# Tuning a minibinder against a Spo0A C-terminal domain

The surface this binder covers is a short run of helices and loops, with charged side chains and exposed backbone beside a small hydrophobic patch. It belongs to a Eubacteriales protein containing the C-terminal domain of sporulation initiation factor Spo0A.

Target: MNNITLALQGIGVPAHVVGYEYLKSALSICMDNPKAVYSMTTGLYPAIAKTHGTTPSKVERGIRHAIEICWDRCDISTLASTFGPIVGAREKRPANSEFIAALAEQLRMEADANAN

Starting minibinder, 91 residues: SEEDEEEEEEDLRDPDLQPRLRKKLKKLKKLILEEAKKQGMSPKDRQKALKKAIKKLKKSKRIRRDFRRAVKAGNEVKLAKLAEILVALVQ

Here is the predicted structure of the unmutated complex.
Amino acid sequence: MNNITLALQGIGVPAHVVGYEYLKSALSICMDNPKAVYSMTTGLYPAIAKTHGTTPSKVERGIRHAIEICWDRCDISTLASTFGPIVGAREKRPANSEFIAALAEQLRMEADANAN
Amino acid sequence: SEEDEEEEEEDLRDPDLQPRLRKKLKKLKKLILEEAKKQGMSPKDRQKALKKAIKKLKKSKRIRRDFRRAVKAGNEVKLAKLAEILVALVQ
Repeated sequence: MNNITLALQGIGVPAHVVGYEYLKSALSICMDNPKAVYSMTTGLYPAIAKTHGTTPSKVERGIRHAIEICWDRCDISTLASTFGPIVGAREKRPANSEFIAALAEQLRMEADANAN
Repeated sequence: SEEDEEEEEEDLRDPDLQPRLRKKLKKLKKLILEEAKKQGMSPKDRQKALKKAIKKLKKSKRIRRDFRRAVKAGNEVKLAKLAEILVALVQ
């Protein structure tokens, strides 16, 4: 949980946008269940919406907006450490599922390294 | 984005920053060639990689932004990392 906050802040997701809170929930779910990124509309967004008292479409838009802000502002070198040089240098932001899957995998790898 | 374009326009008008950008562009080209050599490229292939890398730099607002930020901060580590990214992009 604390590692999720550090990861989001490290790549420049602003803490004051609603998508920040949705991303924290998304990463928590996807760290425990990697397959959740394959069921965005039918599983992940509804689950996050229930947690936050909102709708799945507002969750989708909030996450998209947060990613747009970080993609617009963060250094490519920072993004490349999570997404690789091809995706990280791409002008167009990644899809919500692509972003969440990559960060969740990074967090899982870091958790495994720290446990040993 | 419009913020990236505005930042770039302000930087290009800065007379103190322009000489630093030119100097560091030469350094970046050297770093690209060094990284291409590290990757095992022949001298001919290193020159091809350099040309492609500079083309990527010219075409990408985000790559140009990273370059300017590294120069403005005097951050040689970020400059070297950018060279690595550019070589990876053109392979």

All structures and outcomes here are model predictions, not experimental results.

The binder's fourth helix meets the target's D72, R73, D75 and I76 and the loop around E91. Its fifth helix covers the target's S77, A80, P85, I86 and A89. Each round makes replacements in the reference, the best design so far, and they carry forward only if the variant becomes the new reference.

## Round 1: R62->W, D66->R, R69->A

Binder R62 hydrogen-bonds to the target backbone at W71, G88 and R90, and D66 does so at I76 and S77. Binder R69 bonds to the backbone of target R73 and forms a salt bridge with D75.

The predicted outcome is a large loss of affinity. No reliable pose emerges, plausibly because three hydrogen-bonding side chains change at once.

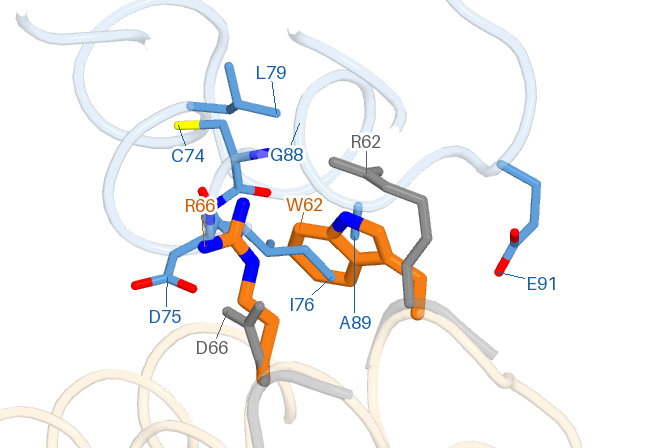
R62->W and D66->R laid onto the reference pose near target D75, I76 and E91, with old side chains gray, new ones orange and target residues blue. Each close-up shows one of several predicted models, with close polar atoms joined by dashes; the text follows the consensus of the predictions, so the two can differ.

## Round 2: E3->N, D66->L

Binder E3, in the first helix, pairs with target R73, while D66 rests against target D75 and I76.

This variant is thought to be far less able to bind, and its placement is uncertain. Leucine cannot replace aspartate's side-chain hydrogen bonds, which may outweigh any relief of repulsion from target D75.

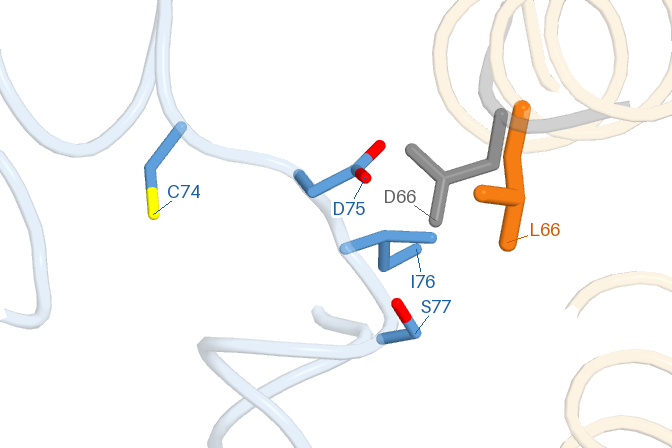
D66->L beside target D75, I76 and S77.

## Round 3: R62->P, D66->N, R69->V

All three original side chains reach from the fourth helix to the target backbone.

Modelled affinity worsens sharply, leaving no dependable pose. Proline and valine offer no side-chain hydrogen bonds, a likely cost, though the effects cannot be separated.

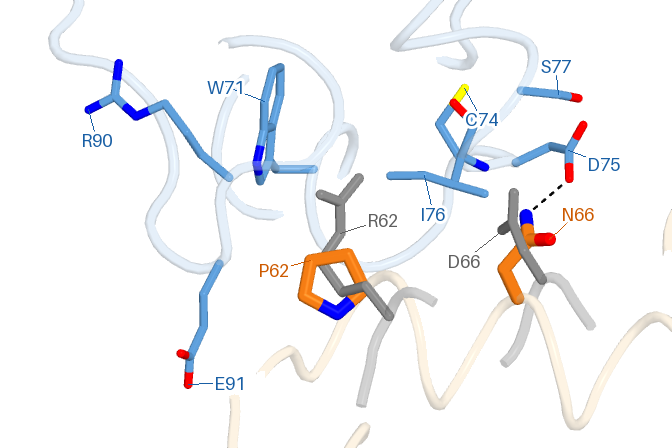
R62->P and D66->N with target W71, I76 and E91.

## Round 4: R62->M, R69->N, L89->M

Binder R62 also lies against target W71, I76 and E91. Binder R69 pairs with target D75, and L89 touches target I86 and A89.

The prediction is a major regression from the reference, with no clear docking. Methionine keeps much of arginine's reach, but removing two positive charges may be costly on this acidic surface.

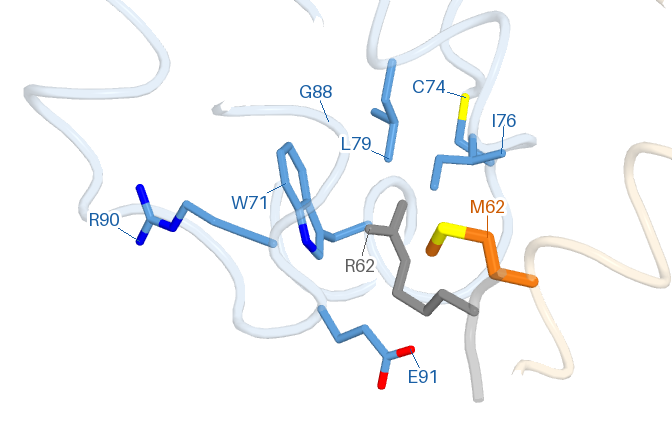
R62->M among target W71, I76, G88 and R90.

## Round 5: E3->R, I63->S, R69->L

Binder E3 and R69 form salt bridges with target R73 and D75 respectively, and I63 leans on target I76.

Affinity probably sinks far below the reference. The new contacts are uncertain, but the variant presumably gives up both charge pairs and some hydrophobic cover.

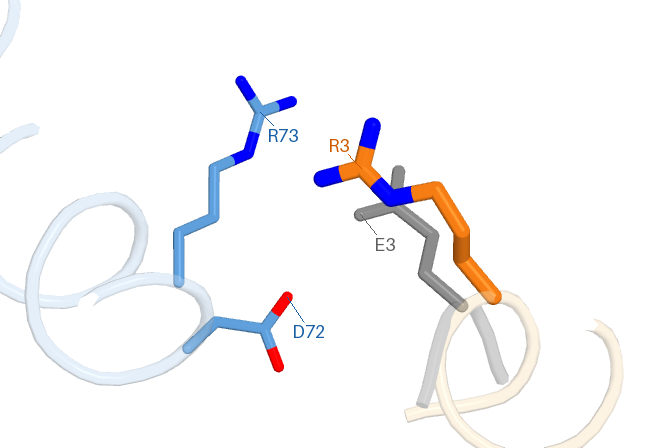
E3->R near target D72 and R73.

## Round 6: R22->K, R65->K, D66->T

Binder R22, in the second helix, has no lasting target contact. Binder R65 bonds to the target backbone at D72 and C74, and D66 at I76 and S77.

The bottom line is poorer predicted binding. Of those bonds, K65 keeps only the one to D72 and T66 the one to I76, so the thinner network may be responsible.

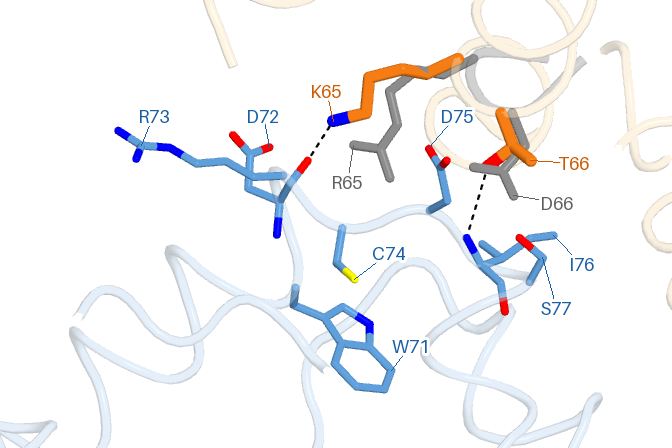
D66->T and R65->K with target D72, C74, I76 and S77.

## Round 7: S1->T, E3->N, R62->P

At the binder's tip, S1 grazes target D72 and E3 pairs with target R73. Binder R62 bridges target W71 and the R90 loop.

A large affinity loss is predicted, without a trustworthy pose. Losing that bridge is a plausible cause, although it is not tested alone.

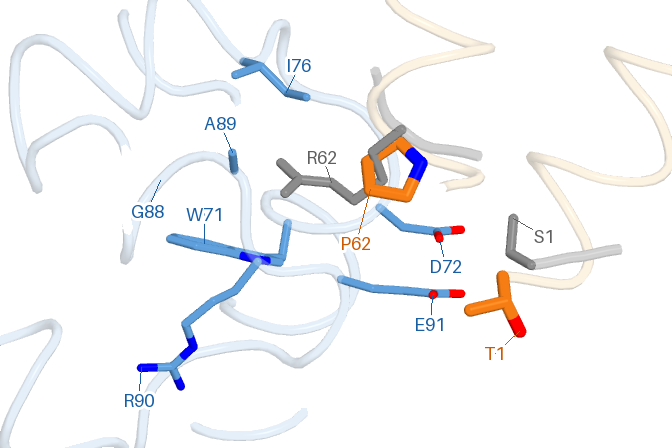
R62->P and S1->T with target W71, D72 and R90.

## Round 8: E3->D, R62->K

Binder E3 sits near target D72 and R73, and R62 donates hydrogen bonds to the target backbone.

This variant is expected to bind about as well, and the reference stays. Binder D3 has no steady contact, while K62 still touches target I76 and bonds to G88 and R90. Binder S60 and D66 lose their bonds to target E91 and S77. A long, positive side chain seems to preserve what matters at position 62.

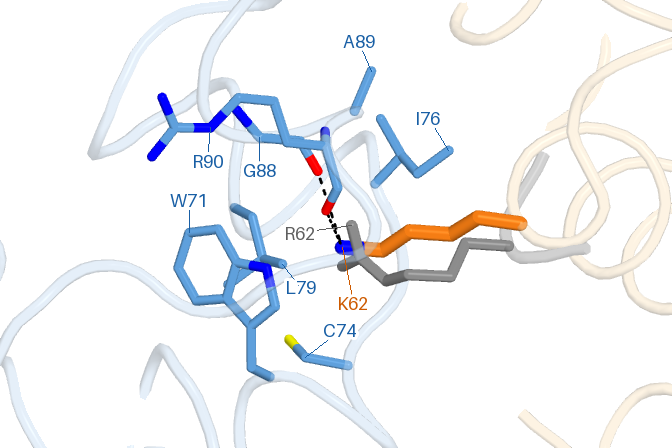
R62->K with target I76, G88 and R90.

## Round 9: I63->V, R69->W, K81->Y

Binder I63 touches target I76, R69 engages target R73 and D75, and K81 rests on target S77.

Computed affinity worsens. All three new residues touch the same partners, but W69 makes neither the salt bridge nor the backbone bond. Packing appears to be a poor substitute for those polar contacts.

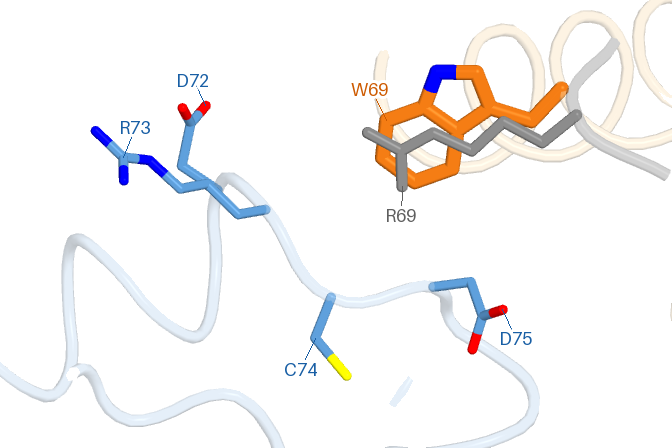
R69->W beside target R73 and D75.

## Round 10: I54->M, K61->P, E76->D

Binder K61 opens the fourth helix, its backbone bonded to target E91. Binder I54 and E76, in the third and fifth helices, make no steady target contact.

The prediction is an improvement, making this the new reference. P61 only brushes target E91, and the other two still lack contacts. Binder D66 loses its bond to target S77, and I85 its contact with target P85. The contacts do not explain the gain, though proline might steady the start of the helix.

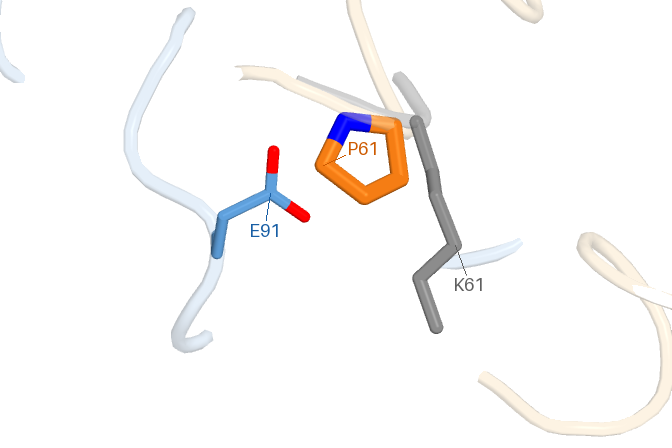
K61->P next to target E91.

## Round 11: S1->T, R62->V

Binder S1 skims target D72, while R62 reaches the target backbone at W71, G88 and R90.

Affinity probably falls far below the reference, and no convincing pose appears. Short, nonpolar valine is presumably unable to do arginine's job.

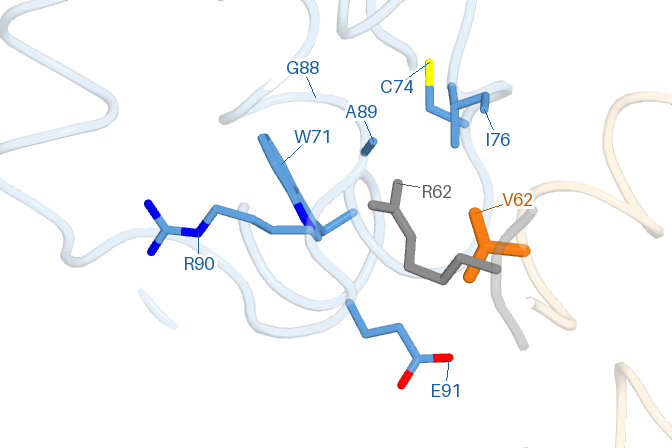
R62->V with target W71, G88 and R90.

## Round 12: S60->D, R62->H

Binder S60, in the loop before the fourth helix, hydrogen-bonds to target E91, which R62 also contacts.

The upshot is much poorer predicted binding, with the placement unresolved. Aspartate may repel target E91, and histidine lacks arginine's reach and dependable charge.

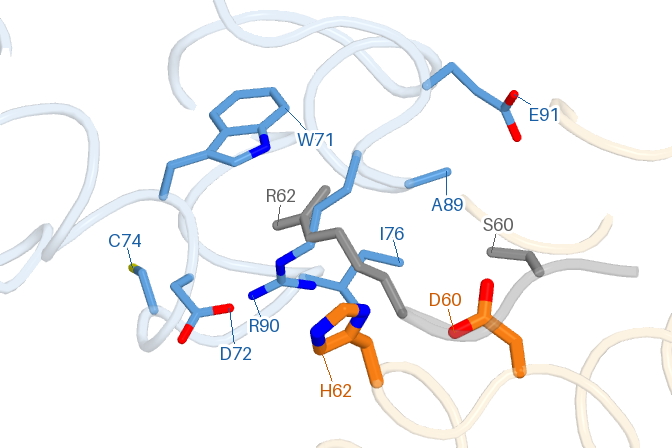
R62->H and S60->D near target W71, R90 and E91.

## Round 13: R62->V, I85->L, L89->E

Binder R62 holds the target backbone. In the fifth helix, I85 touches target I76 and S77, and L89 covers target I86 and A89.

The predicted outcome is a steep loss of affinity, with no settled pose. Besides losing arginine's bonds, the variant may pay for putting a charge on a hydrophobic patch.

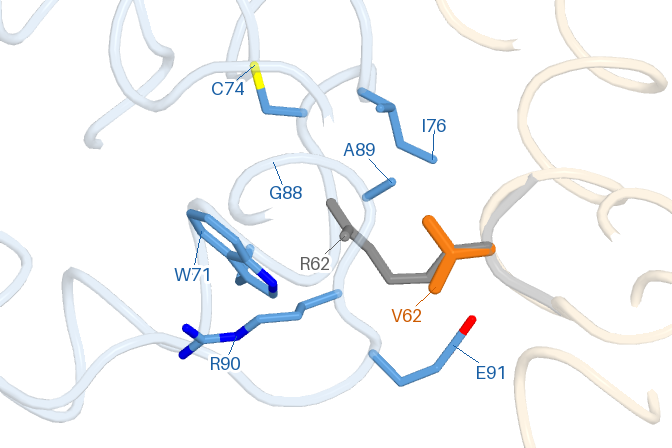
R62->V laid onto the reference pose near target W71, I76 and R90.

## Round 14: S1->D, I63->N, I85->R

Binder S1 and I63 lightly touch target D72 and I76 respectively, and I85 sits against target I76 and S77.

This variant is thought to be much less able to bind. Its pose is uncertain, but polar and charged side chains probably suit the area around target I76 poorly.

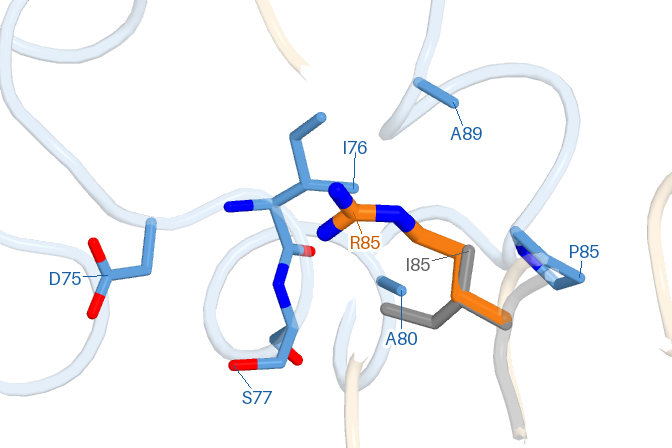
I85->R laid onto the reference pose near target I76, S77 and A80.

## Round 15: P61->K, D66->Q, R69->F

Binder P61 grazes target E91, D66 bonds to the backbone of target I76, and R69 engages target R73 and D75.

Modelled affinity drops heavily, and no firm pose remains. Undoing the proline, lengthening residue 66 and removing a salt bridge could each contribute.

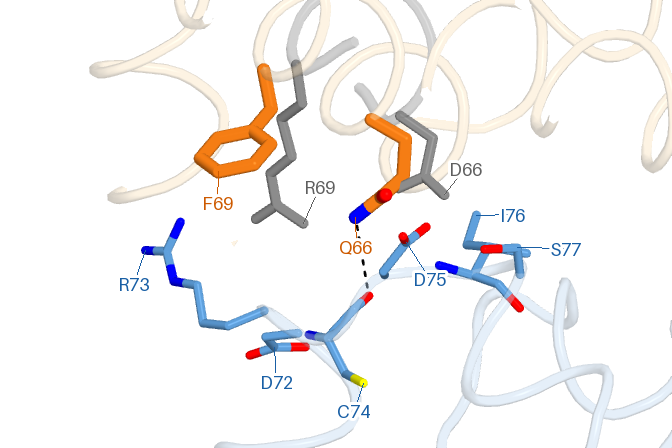
D66->Q and R69->F with target R73, D75 and I76.

## Round 16: P61->K, D66->S, I85->V

Binder P61 borders target E91, D66 lies against target D75 and I76, and I85 meets target I76 and S77.

The model predicts a large regression. S66 keeps the backbone bond to target I76 but loses its packing, and V85 shifts to target P85. K61 has no steady contact, and binder R62 loses its backbone bond to target E91, although R65 gains contact with target R73. A looser fit along the fourth helix may be the cause.

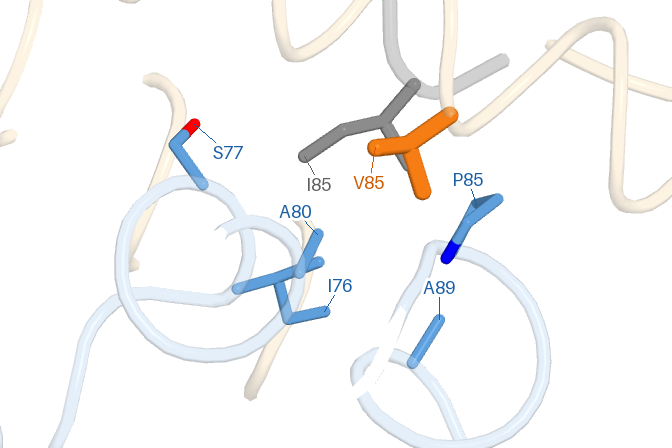
I85->V among target I76, S77 and P85.

## Round 17: R65->M, A88->F

Binder R65 bonds to the target backbone at D72 and C74, and A88 touches target P85.

Affinity probably sinks below the reference. F88 reaches target P85 and I86, but M65 has no lasting contact. The added packing apparently fails to make up for the lost hydrogen bonds.

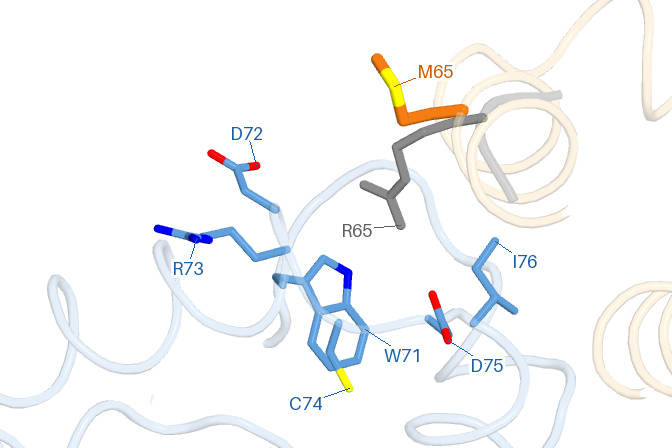
R65->M near target D72 and C74.

## Round 18: R65->K, I85->V

Binder R65 again starts on the backbone of target D72 and C74, with I85 against target I76 and S77.

The bottom line is improved predicted binding, and this becomes the reference. K65 forms a salt bridge with target D72, which may help, and V85 touches target S77. Binder R69 gains a backbone bond to target C74, and K78 settles against target D75. Both replacements previously fared badly alongside changes to D66, which casts suspicion on losing that aspartate.

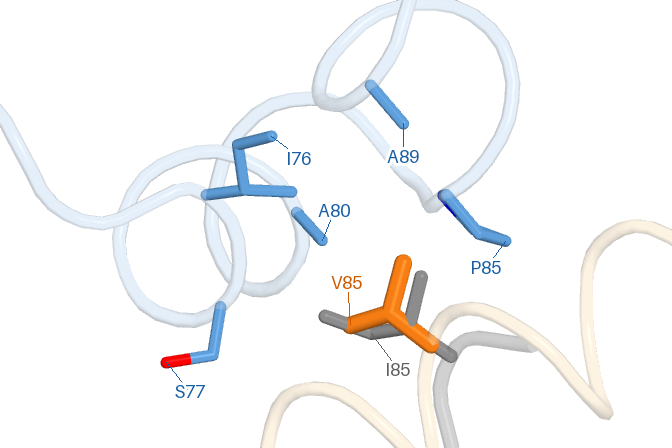
I85->V with target I76, S77 and A80.

## Round 19: E34->A, K38->R, A70->L

Binder E34 and K38 sit in the second helix and A70 in the fourth, all without steady target contacts.

The predicted outcome is a gain of affinity, and all three are kept. Only L70 reaches the target, just brushing D75. Binder K78 gains a hydrogen bond to target T78 and V85 meets target P85, while K81 leaves target S77. A subtle repositioning may explain the gain, but no single replacement can be credited.

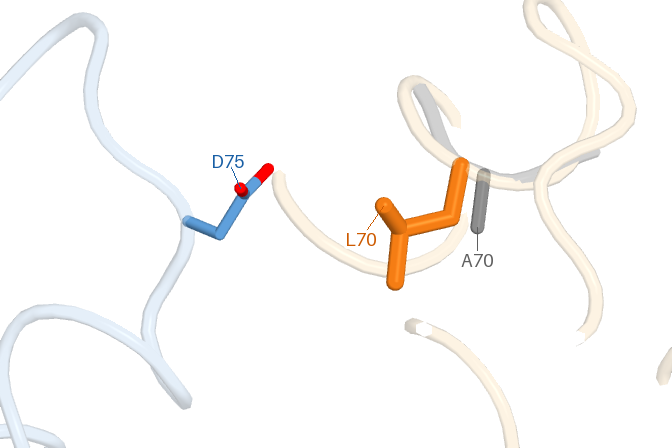
A70->L beside target D75.

## What this target wants from a binder

The best design comes from round 19 and is predicted to bind far better than the start, with a confidently modelled interface. It carries E34->A, K38->R, I54->M, K61->P, R65->K, A70->L, E76->D and I85->V.

Final design: SEEDEEEEEEDLRDPDLQPRLRKKLKKLKKLILAEAKRQGMSPKDRQKALKKAMKKLKKSPRIRKDFRRLVKAGNDVKLAKLAEVLVALVQ

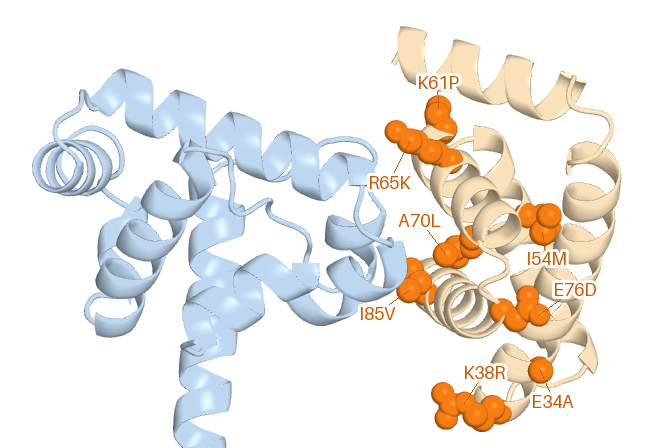
The final complex, with the target pale blue, the binder pale orange and side chains that differ from the start as orange spheres.

The predictions favor a fourth helix that hydrogen-bonds to the target's exposed backbone. Binder position 62 suits a long, positive side chain: arginine, with lysine tolerated in its one test. Position 66 favors aspartate despite nearby target D75, and position 69 favors arginine. Lysines at binder positions 65 and 78 pair with target D72 and D75.

Beside this polar network, they favor hydrophobic cover: binder I63 and L82 on target I76, and V85, A88 and L89 across the target's A80, P85, I86 and A89. Positions at or beyond the edge of the interface are also worth varying.

The predictions argue against removing the positive charge at binder positions 62, 65 or 69, replacing D66, or putting polar side chains at 63, 85 or 89. Because every round combines replacements, these preferences remain inferences from the overall pattern.